Target, translation initiation factor 2 subunit beta: MSEDYEKLLDRALEQVPKAVLESSRFQIPEAEVAIVGNRTILRNFRSIASALNREPEHLIKYLLRELGVAGNIEGTQAVFQGKFLNTAVDERIRRYVEEFVLCRECGKPDTRLERRERFYILRCEACGARASMRSV

Starting antibody, with heavy (HC) and light (LC) chains each numbered sequentially: VH: QVQLRESGPGLVKPSQTLSLTCTVSGDSVSRGGRTWNWIRQRPGRGLEWIGYIISSGITQYNPSLRSRIAISLETAKNQLSLRLSSVSAADTAIYYCARQRRKFVGLILVSFFDFWGQGTLVTVSS VL: DIQMTQSPSSLSASVGDRVTITCRASHNISIFLNWYQQKPGKAPKLLIYAASTLQSGVPSRFSGSGSRTDFTLTISSLQPEDFAAYYCQQSEGLPYTFGQGTRLEIK

Folding the sequences together gives this model.
Amino acid sequence: MSEDYEKLLDRALEQVPKAVLESSRFQIPEAEVAIVGNRTILRNFRSIASALNREPEHLIKYLLRELGVAGNIEGTQAVFQGKFLNTAVDERIRRYVEEFVLCRECGKPDTRLERRERFYILRCEACGARASMRSV
Amino acid sequence: QVQLRESGPGLVKPSQTLSLTCTVSGDSVSRGGRTWNWIRQRPGRGLEWIGYIISSGITQYNPSLRSRIAISLETAKNQLSLRLSSVSAADTAIYYCARQRRKFVGLILVSFFDFWGQGTLVTVSS
Amino acid sequence: DIQMTQSPSSLSASVGDRVTITCRASHNISIFLNWYQQKPGKAPKLLIYAASTLQSGVPSRFSGSGSRTDFTLTISSLQPEDFAAYYCQQSEGLPYTFGQGTRLEIK
């Protein structure tokens, strides 16, 4: 057994009296889904968009394309013309976050999406990075 | 195979600047989505996070050391560096560089240090 | 800062034993807890991230559990190569902080 190993373990750990600088916690809200006939109601749609700091119109356009169905926003909900479990909706929202929400440089979700004529700019508030993005 | 390797002088005199280099192979320090960290392990103490740098050059430092730290990239050599000024015996440690990645586990975005260098011992002594 | 406390600081065990190491956070850190193994003179190696997710290439005898403030690393059947130091690390916030380590020795 190495002396370096034992020395590192036997010494008392230093107290680290440092303030937490920045939280890195991030969780996508789980989709709350009800299936009614041949339609899927995403009940917490606007809450999800708000948690992601994204316009509901941008998010729903992506979801409709990825699910391959027609649909619309109704009040605080999104309505999809097709039957989807919450797990299928969760997966598409996770893909949306990976593509349109996470900073390409630092990987943090503290971003805004700024519309330009034919494209978007993803702007990171954590590190200041910018990336041009495809339209949905 | 991602590999990281620290290099620099093993002995530094008090009040001088400690200067270390981490050379990366199997990945690029200019590629986005990675965060490049320095972490040290002092004798009889645990691991201490020093700071990180991302590909754009943006840094974050441990507040306890912030006034003495400079982390930078040398992208042409695929390297990151650490400078720690005004060292004392308390800065004697094994210094590691480490790559940080972020990944979803379910709907939760998590992060971790997936590759570490072997470490280099720096002794601060008269 | 979020303080991380490991228990025990050292332990002795025999090949084949079941080993449990605990880690407690001073704040709720959800599942933002990673485990590392460090053999003498070697780089730390990631074992588990997000409290319970096994890193690729890590043997299945390693497992992690817990959330919020209390976390456990378990080795179900100790092998000769498992004698090392083990560290927990929180990734909830900056500065990232580590437990003081647990040294696992052969009995």

The structures and effects described here are a structural model's predictions, plausible but untested.

## Trial 1

Problem: Take tyrosine in place of HC Gly32, methionine in place of HC Leu107 and leucine in place of HC Ile108. HC Gly32 grazes target Arg104 and Glu105. In CDR-H3, Leu107 makes a backbone hydrogen bond with target Ile28 and rests against Ile28, Glu30 and Asp90, while HC Ile108 meets target Gln27. What happens?

Solution: Computed binding goes down sharply, and the starting design remains the incumbent. No reliable bound arrangement emerges, so contacts cannot show which change is responsible.

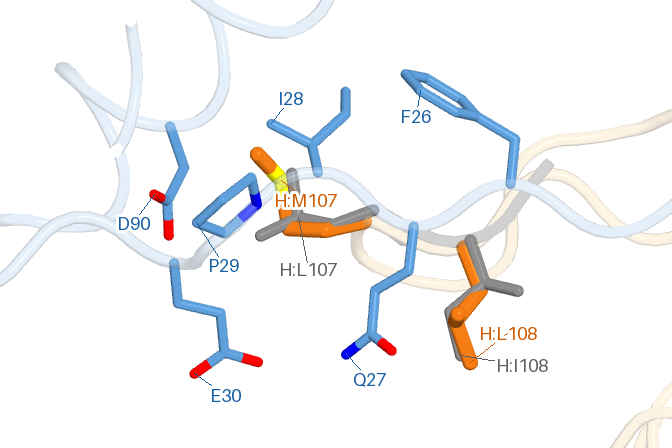
Methionine in place of HC Leu107 and leucine in place of HC Ile108 near target Gln27, Ile28, Glu30 and Asp90, with old side chains gray, new ones orange and target residues blue. Only one of the repeated predictions is pictured each time, with dashes for its possible hydrogen bonds; a bond that most other predictions lack is treated as absent in the text.

## Trial 2

Problem: HC Arg102 hydrogen-bonds to the backbone of target Cys106 and lies against Gly107 and the similarly charged Lys108. LC Leu94 brushes target Glu22. How do tyrosine in place of HC Arg102 and isoleucine in place of LC Leu94 fare?

Solution: The pair is predicted to be very harmful. The antibody repositions, LC Ile94 meets target Leu21, and HC Tyr102 only skims the Cys106 loop. Losing arginine's hydrogen bond may outweigh any relief from charge repulsion.

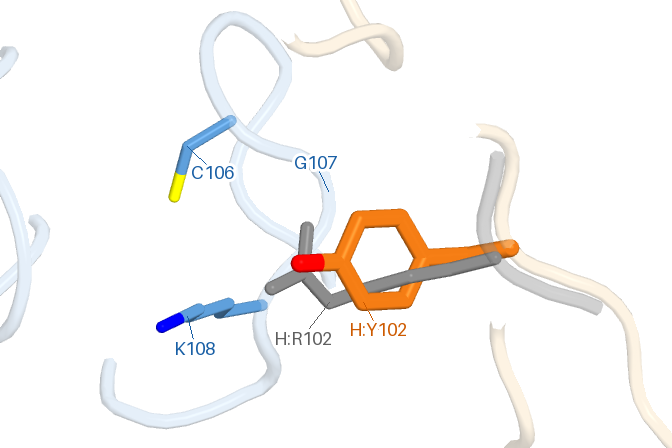
Tyrosine in place of HC Arg102, beside target Cys106, Gly107 and Lys108.

## Trial 3

Problem: LC Asn28 has a backbone hydrogen bond to target Arg25. LC Glu92 has one to target Ser24, and lies against Arg25 in a salt bridge. What follows from arginine in place of LC Asn28 and glutamine in place of LC Glu92?

Solution: This variant is predicted to bind worse. In an altered orientation, LC Arg28 reaches target Leu13, while LC Gln92 hardly contacts target Leu21, Glu22 and Ser24. Removing a negative charge and adding a positive one probably makes this surface less welcoming to target Arg25.

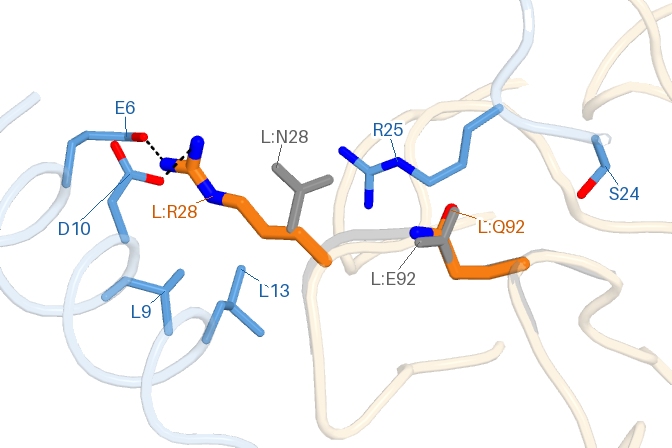
Glutamine in place of LC Glu92 and arginine in place of LC Asn28, with target Leu13, Ser24 and Arg25 and the old binder overlaid on the new pose.

## Trial 4

Problem: Consider methionine in place of HC Gly32, phenylalanine in place of HC Tyr52 and leucine in place of LC Pro95. The glycine grazes target Arg104 and Glu105, the tyrosine hydrogen-bonds to target Lys108, and the proline has no lasting contact. Which way does binding move?

Solution: Computed binding goes down. HC Met32 settles against target Arg104 and Glu105, but the antibody moves and HC Gly33 loses its backbone bond with Arg104. Neither HC Phe52, which lacks tyrosine's hydroxyl, nor LC Leu95 holds the target. The lost hydrogen bonds may cost more than the added packing returns.

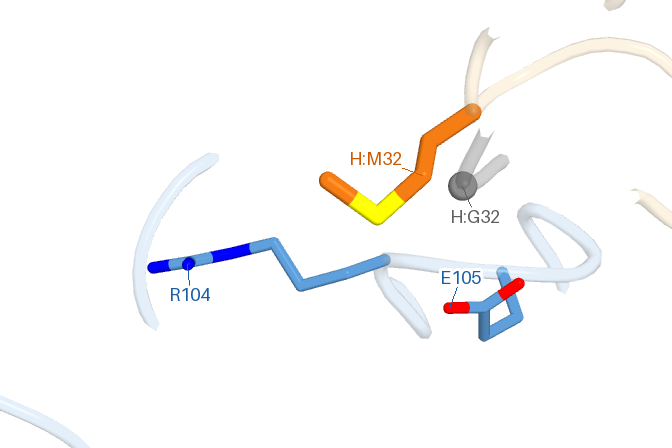
Methionine in place of HC Gly32, beside target Arg104 and Glu105.

## Trial 5

Problem: HC Leu107 lies along target Ile28, Glu30 and Asp90, and LC Glu92 engages target Ser24 and Arg25. What comes of asparagine in place of HC Leu107 with valine in place of LC Glu92?

Solution: Computed binding drops steeply, and the model finds no convincing complex. Giving up both a nonpolar contact and a salt bridge could explain this, though their shares are unknown.

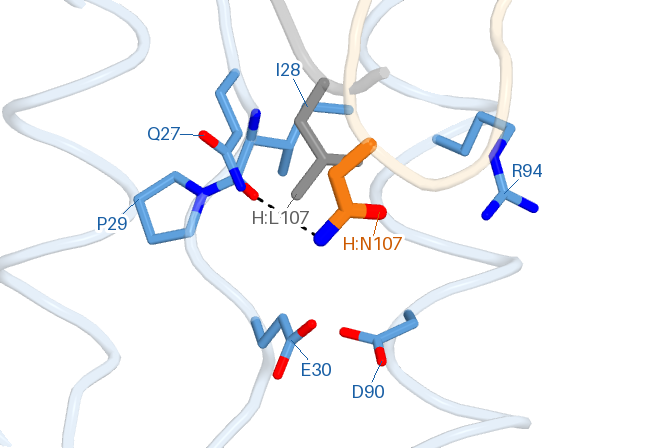
Asparagine in place of HC Leu107, near target Ile28, Glu30 and Asp90.

## Trial 6

Problem: HC Leu109, in CDR-H3, pairs its backbone with target Phe26 and presses against Phe26 and Leu102. What does tyrosine in place of HC Leu109 do?

Solution: The change is predicted to be helpful and enters the incumbent. With some repositioning, HC Tyr109 keeps those contacts, reaches target Gly107 and hydrogen-bonds to its backbone. The ring likely suits the nonpolar patch while carrying a hydroxyl to a polar partner beyond leucine's reach.

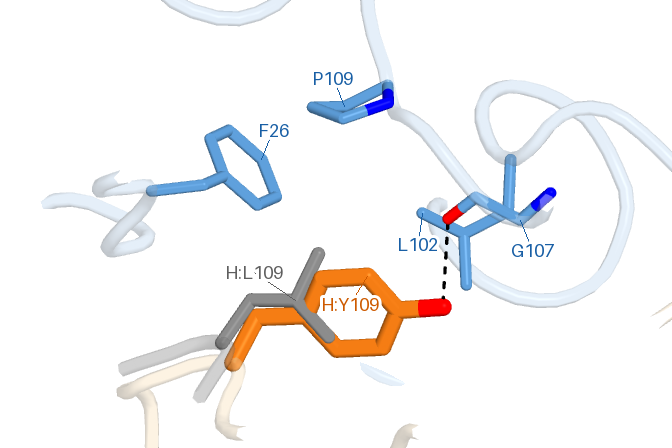
Tyrosine in place of HC Leu109, among target Phe26, Leu102, Gly107 and Pro109.

## Trial 7

Problem: In the incumbent, HC Arg102 rests on target Gly107 and Lys108, and HC Gly106 just reaches target Arg94. How does the antibody respond to lysine in place of HC Arg102 and alanine in place of HC Gly106?

Solution: It is predicted to bind far worse, with no dependable placement on the target. Lysine lacks arginine's flat, hydrogen-bonding tip, and alanine could restrict the loop's shape, but neither explanation is tested alone.

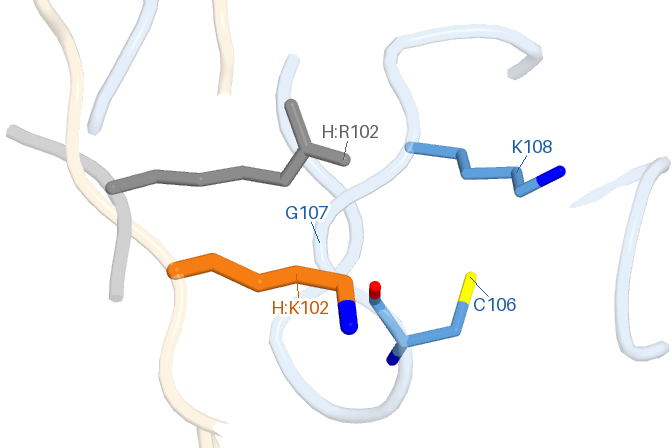
Lysine in place of HC Arg102, near target Cys106, Gly107 and Lys108.

## Trial 8

Problem: Try aspartate in place of HC Thr35, lysine in place of HC Gln60 and aspartate in place of LC Glu92. HC Thr35 and Gln60 lightly touch target Cys106 and Glu22, respectively. LC Glu92 hydrogen-bonds with target Ser23 and Ser24 and forms a salt bridge with Arg25. What is the effect?

Solution: Computed binding goes up, and all three changes are carried forward. HC Lys60 forms a salt bridge with target Glu22, while HC Asp35 stays marginal. LC Asp92 drops the bond to target Ser23 but retains backbone pairing with Ser24 and the Arg25 bridge. The new charge pair is a plausible contributor, though it is not isolated.

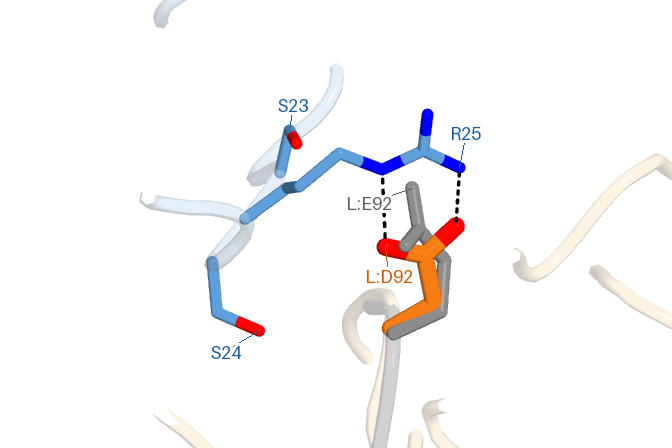
Aspartate in place of LC Glu92, beside target Ser23, Ser24 and Arg25.

## Trial 9

Problem: HC Gly32, in CDR-H1, makes only faint contact with target Arg104 and Glu105. What about tryptophan in place of HC Gly32?

Solution: The change is predicted to be harmful. HC Trp32 covers target Arg104, Glu105 and Gly107. HC Asp35 gains a salt bridge with target Lys108, and HC Arg102 and Tyr109 gain packing. However, HC Ile54 leaves target Cys106, and the hydrogen bonds from HC Ser55 to target Glu105 and HC Arg102 to target Cys106 disappear. Bulk here seems to unsettle neighbouring contacts.

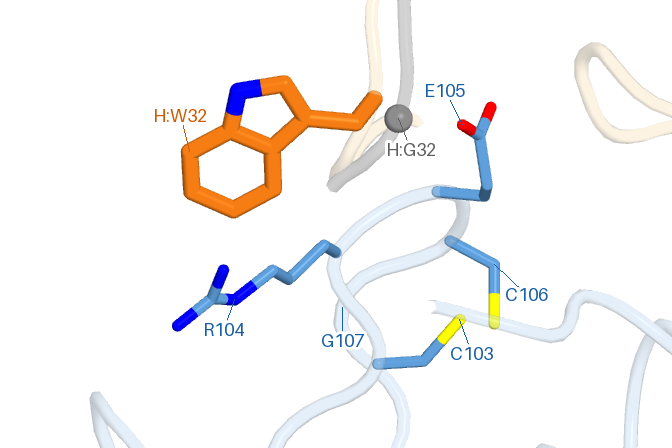
Tryptophan in place of HC Gly32, beside target Arg104, Glu105, Cys106 and Gly107.

## Trial 10

Problem: HC Gly33 bonds backbone to backbone with target Arg104 and Glu105, and LC Gly93 skims target Glu22. How do alanine in place of HC Gly33 and valine in place of LC Gly93 perform?

Solution: This design is predicted to bind better and becomes the incumbent. HC Ala33 keeps only the bond with target Glu105, LC Val93 remains peripheral, and HC Arg102 gains packing against target Lys108. These contacts do not clearly explain the gain; replacing glycines may steady the loops.

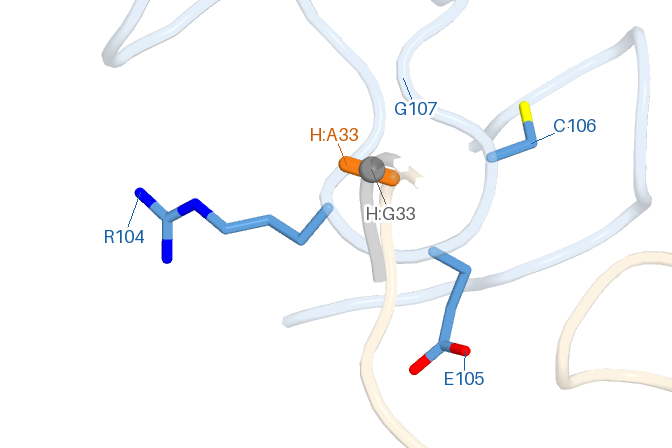
Alanine in place of HC Gly33, beside target Arg104 and Glu105.

## Trial 11

Problem: HC Phe104 nestles among target Phe26, Ile28, Arg94, Val97 and Glu98. HC Tyr109 spans target Phe26, Leu102 and Gly107, and LC Phe32 leans on target Arg25. What results from arginine in place of HC Phe104, phenylalanine in place of HC Tyr109 and leucine in place of LC Phe32?

Solution: The combination is predicted to be severely harmful, leaving no credible docked structure. A positive charge in a largely nonpolar pocket beside target Arg94 is one suspect, but the lost HC hydroxyl and LC ring may matter too.

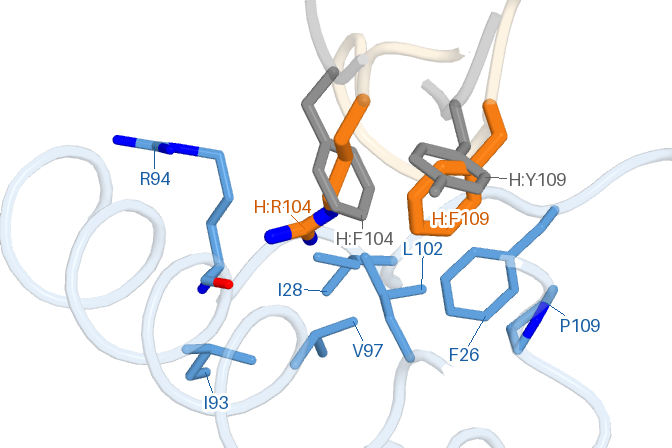
Arginine in place of HC Phe104 and phenylalanine in place of HC Tyr109, overlaid on the earlier design's pose, with target Phe26, Ile28, Arg94, Val97 and Leu102.

## Trial 12

Problem: HC Tyr109 contacts target Phe26 and Leu102 and hydrogen-bonds to the backbone of Gly107. What does aspartate in place of HC Tyr109 do?

Solution: Computed binding goes down a long way. HC Asp109 holds target Phe26 but loses Leu102 and Gly107. Although HC Phe104 picks up target Leu102, HC Arg102 and LC Asp92 lose packing on target Lys108 and Arg25, respectively. A short, charged side chain probably fills this nonpolar patch poorly.

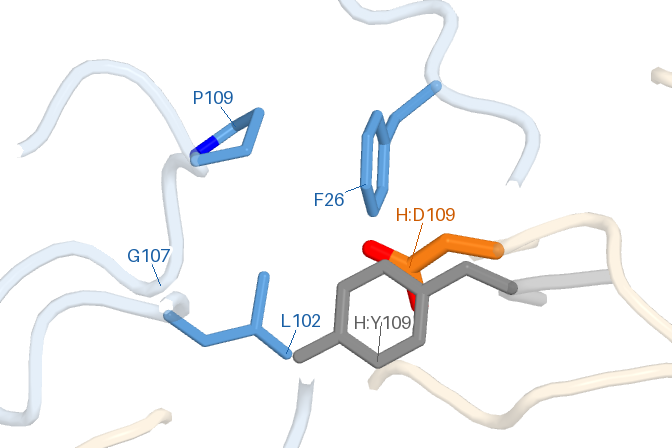
Aspartate in place of HC Tyr109, with target Phe26, Leu102 and Gly107.

## Trial 13

Problem: LC Phe32, in CDR-L1, lies against target Arg25. What happens with tyrosine in place of LC Phe32?

Solution: The change is predicted to be harmless but brings no clear gain, so the incumbent stands. LC Tyr32 makes the same contact, suggesting that the ring does the work and the hydroxyl adds little.

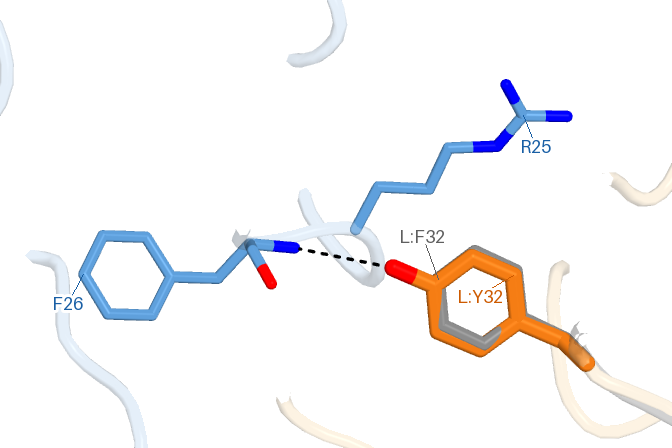
Tyrosine in place of LC Phe32, beside target Arg25 and Phe26, with the old binder overlaid on the new pose.

## Trial 14

Problem: HC Ile54 touches target Cys106, while HC Leu107 pairs with the backbone of target Ile28 and rests on Ile28, Glu30 and Asp90. How do leucine in place of HC Ile54 and asparagine in place of HC Leu107 fare?

Solution: The variant is predicted to bind much worse. HC Leu54 preserves its contact. HC Asn107 stays on target Ile28, even adding a hydrogen bond to its backbone, but lets go of Glu30 and Asp90. Leucine's broader nonpolar coverage may be worth more than that bond, although the other change could contribute.

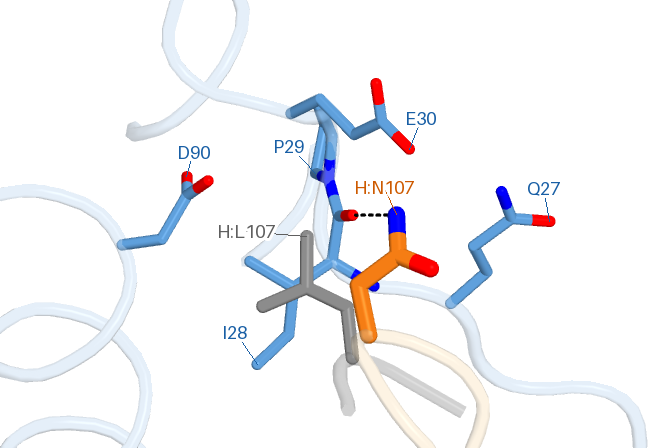
Asparagine in place of HC Leu107, with target Ile28, Glu30 and Asp90.

## Trial 15

Problem: Take glycine in place of HC Ala33, serine in place of HC Arg102 and arginine in place of HC Tyr109. The old residues engage target Glu105, target Cys106 and Lys108, and target Phe26, Leu102 and Gly107, respectively. What follows?

Solution: Computed binding falls heavily. HC Gly33 keeps its backbone bond, but HC Ser102 disengages and HC Arg109 retains only target Phe26. HC Tyr52 loses its bond to target Lys108, and LC Asp92 its packing on target Arg25. New links from HC Asp35 to target Lys108 and LC Leu94 to target Glu22 apparently cannot offset the weakened CDR-H3 contacts.

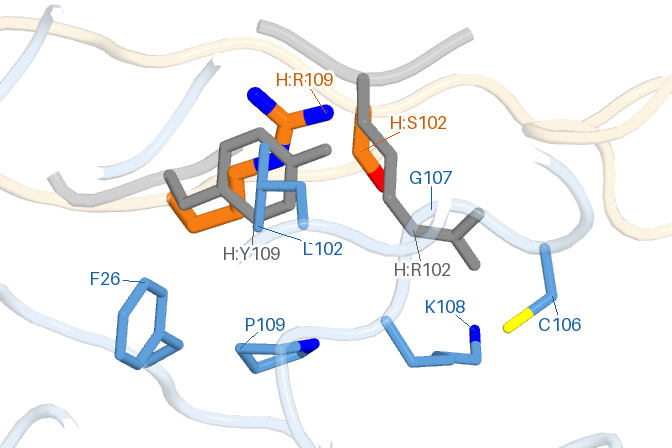
Arginine in place of HC Tyr109 and serine in place of HC Arg102, with target Phe26, Leu102, Cys106, Gly107 and Lys108.

## Trial 16

Problem: HC Gly32 brushes target Arg104 and Glu105, HC Ala33 pairs with the Glu105 backbone, and LC Ile29 grazes target Arg25. What comes of glutamine in place of HC Gly32, serine in place of HC Ala33 and glutamate in place of LC Ile29?

Solution: The set is predicted to be harmful. HC Gln32 meets target Arg104 and hydrogen-bonds to Glu105, HC Ser33 keeps the backbone pairing, and HC Asp35 bridges to target Lys108. LC Glu29 forms a salt bridge with target Arg25, but LC Asp92 trades its own for a backbone bond, and LC Asn28 loses its bond there. The new acid may simply displace established partners.

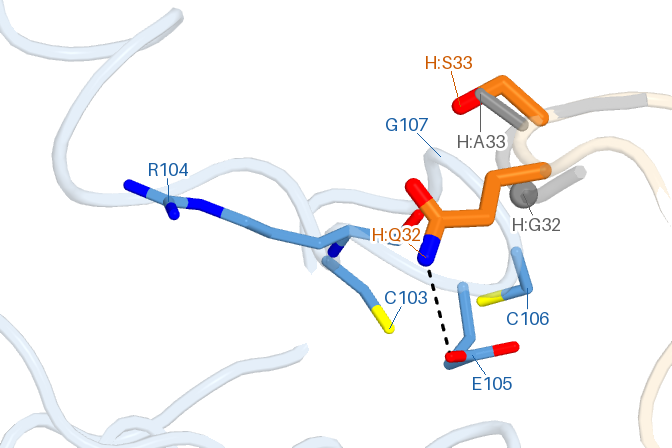
Serine in place of HC Ala33 and glutamine in place of HC Gly32, beside target Arg104 and Glu105.

## What the target wants

The best design is the incumbent from trial 10: VH: QVQLRESGPGLVKPSQTLSLTCTVSGDSVSRGARDWNWIRQRPGRGLEWIGYIISSGITKYNPSLRSRIAISLETAKNQLSLRLSSVSAADTAIYYCARQRRKFVGLIYVSFFDFWGQGTLVTVSS VL: DIQMTQSPSSLSASVGDRVTITCRASHNISIFLNWYQQKPGKAPKLLIYAASTLQSGVPSRFSGSGSRTDFTLTISSLQPEDFAAYYCQQSDVLPYTFGQGTRLEIK

It carries HC Ala33, Asp35, Lys60 and Tyr109 with LC Asp92 and Val93. Its interface is modelled with confidence, and it is predicted to bind far better than the start.

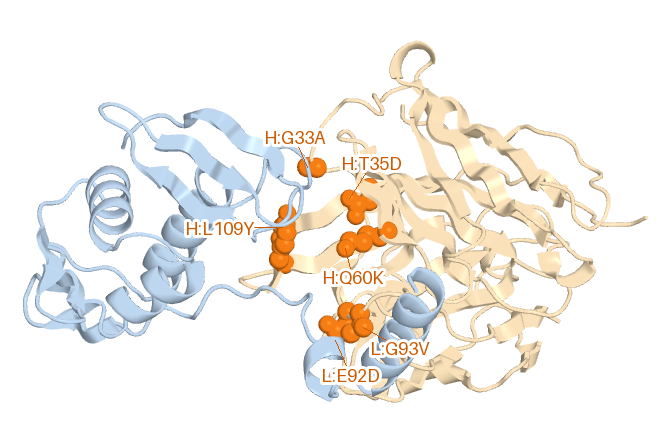
The final complex, with the target pale blue, the binder pale orange and side chains that differ from the start as orange spheres.

The predictions favor a CDR-H3 that pairs its backbone with target Phe26 and Ile28 and covers the nonpolar surface nearby, using phenylalanine at HC 104, leucine at HC 107, isoleucine at HC 108 and tyrosine at HC 109. Tyrosine has the clearest support, since it is tested alone.

Around the target's Glu105 to Lys108 loop, they favor small residues, HC Gly32 and Ala33, with hydrogen bonds from HC Tyr52, Ser55 and Arg102 and nonpolar contact from HC Ile54 and Ile58. Target Arg25 appears to suit an acid at LC 92 and an aromatic ring at LC 32. HC Lys60 may complement target Glu22, though that salt bridge is not among the final design's main contacts.

The predictions argue against bulk at HC 32 and a charged residue at HC 109. Less certainly, because these changes come in combinations, they discourage replacing HC Arg102, putting polar residues at HC 104 or 107, and removing the LC 92 charge. An added contact is a poor bargain when it displaces established ones.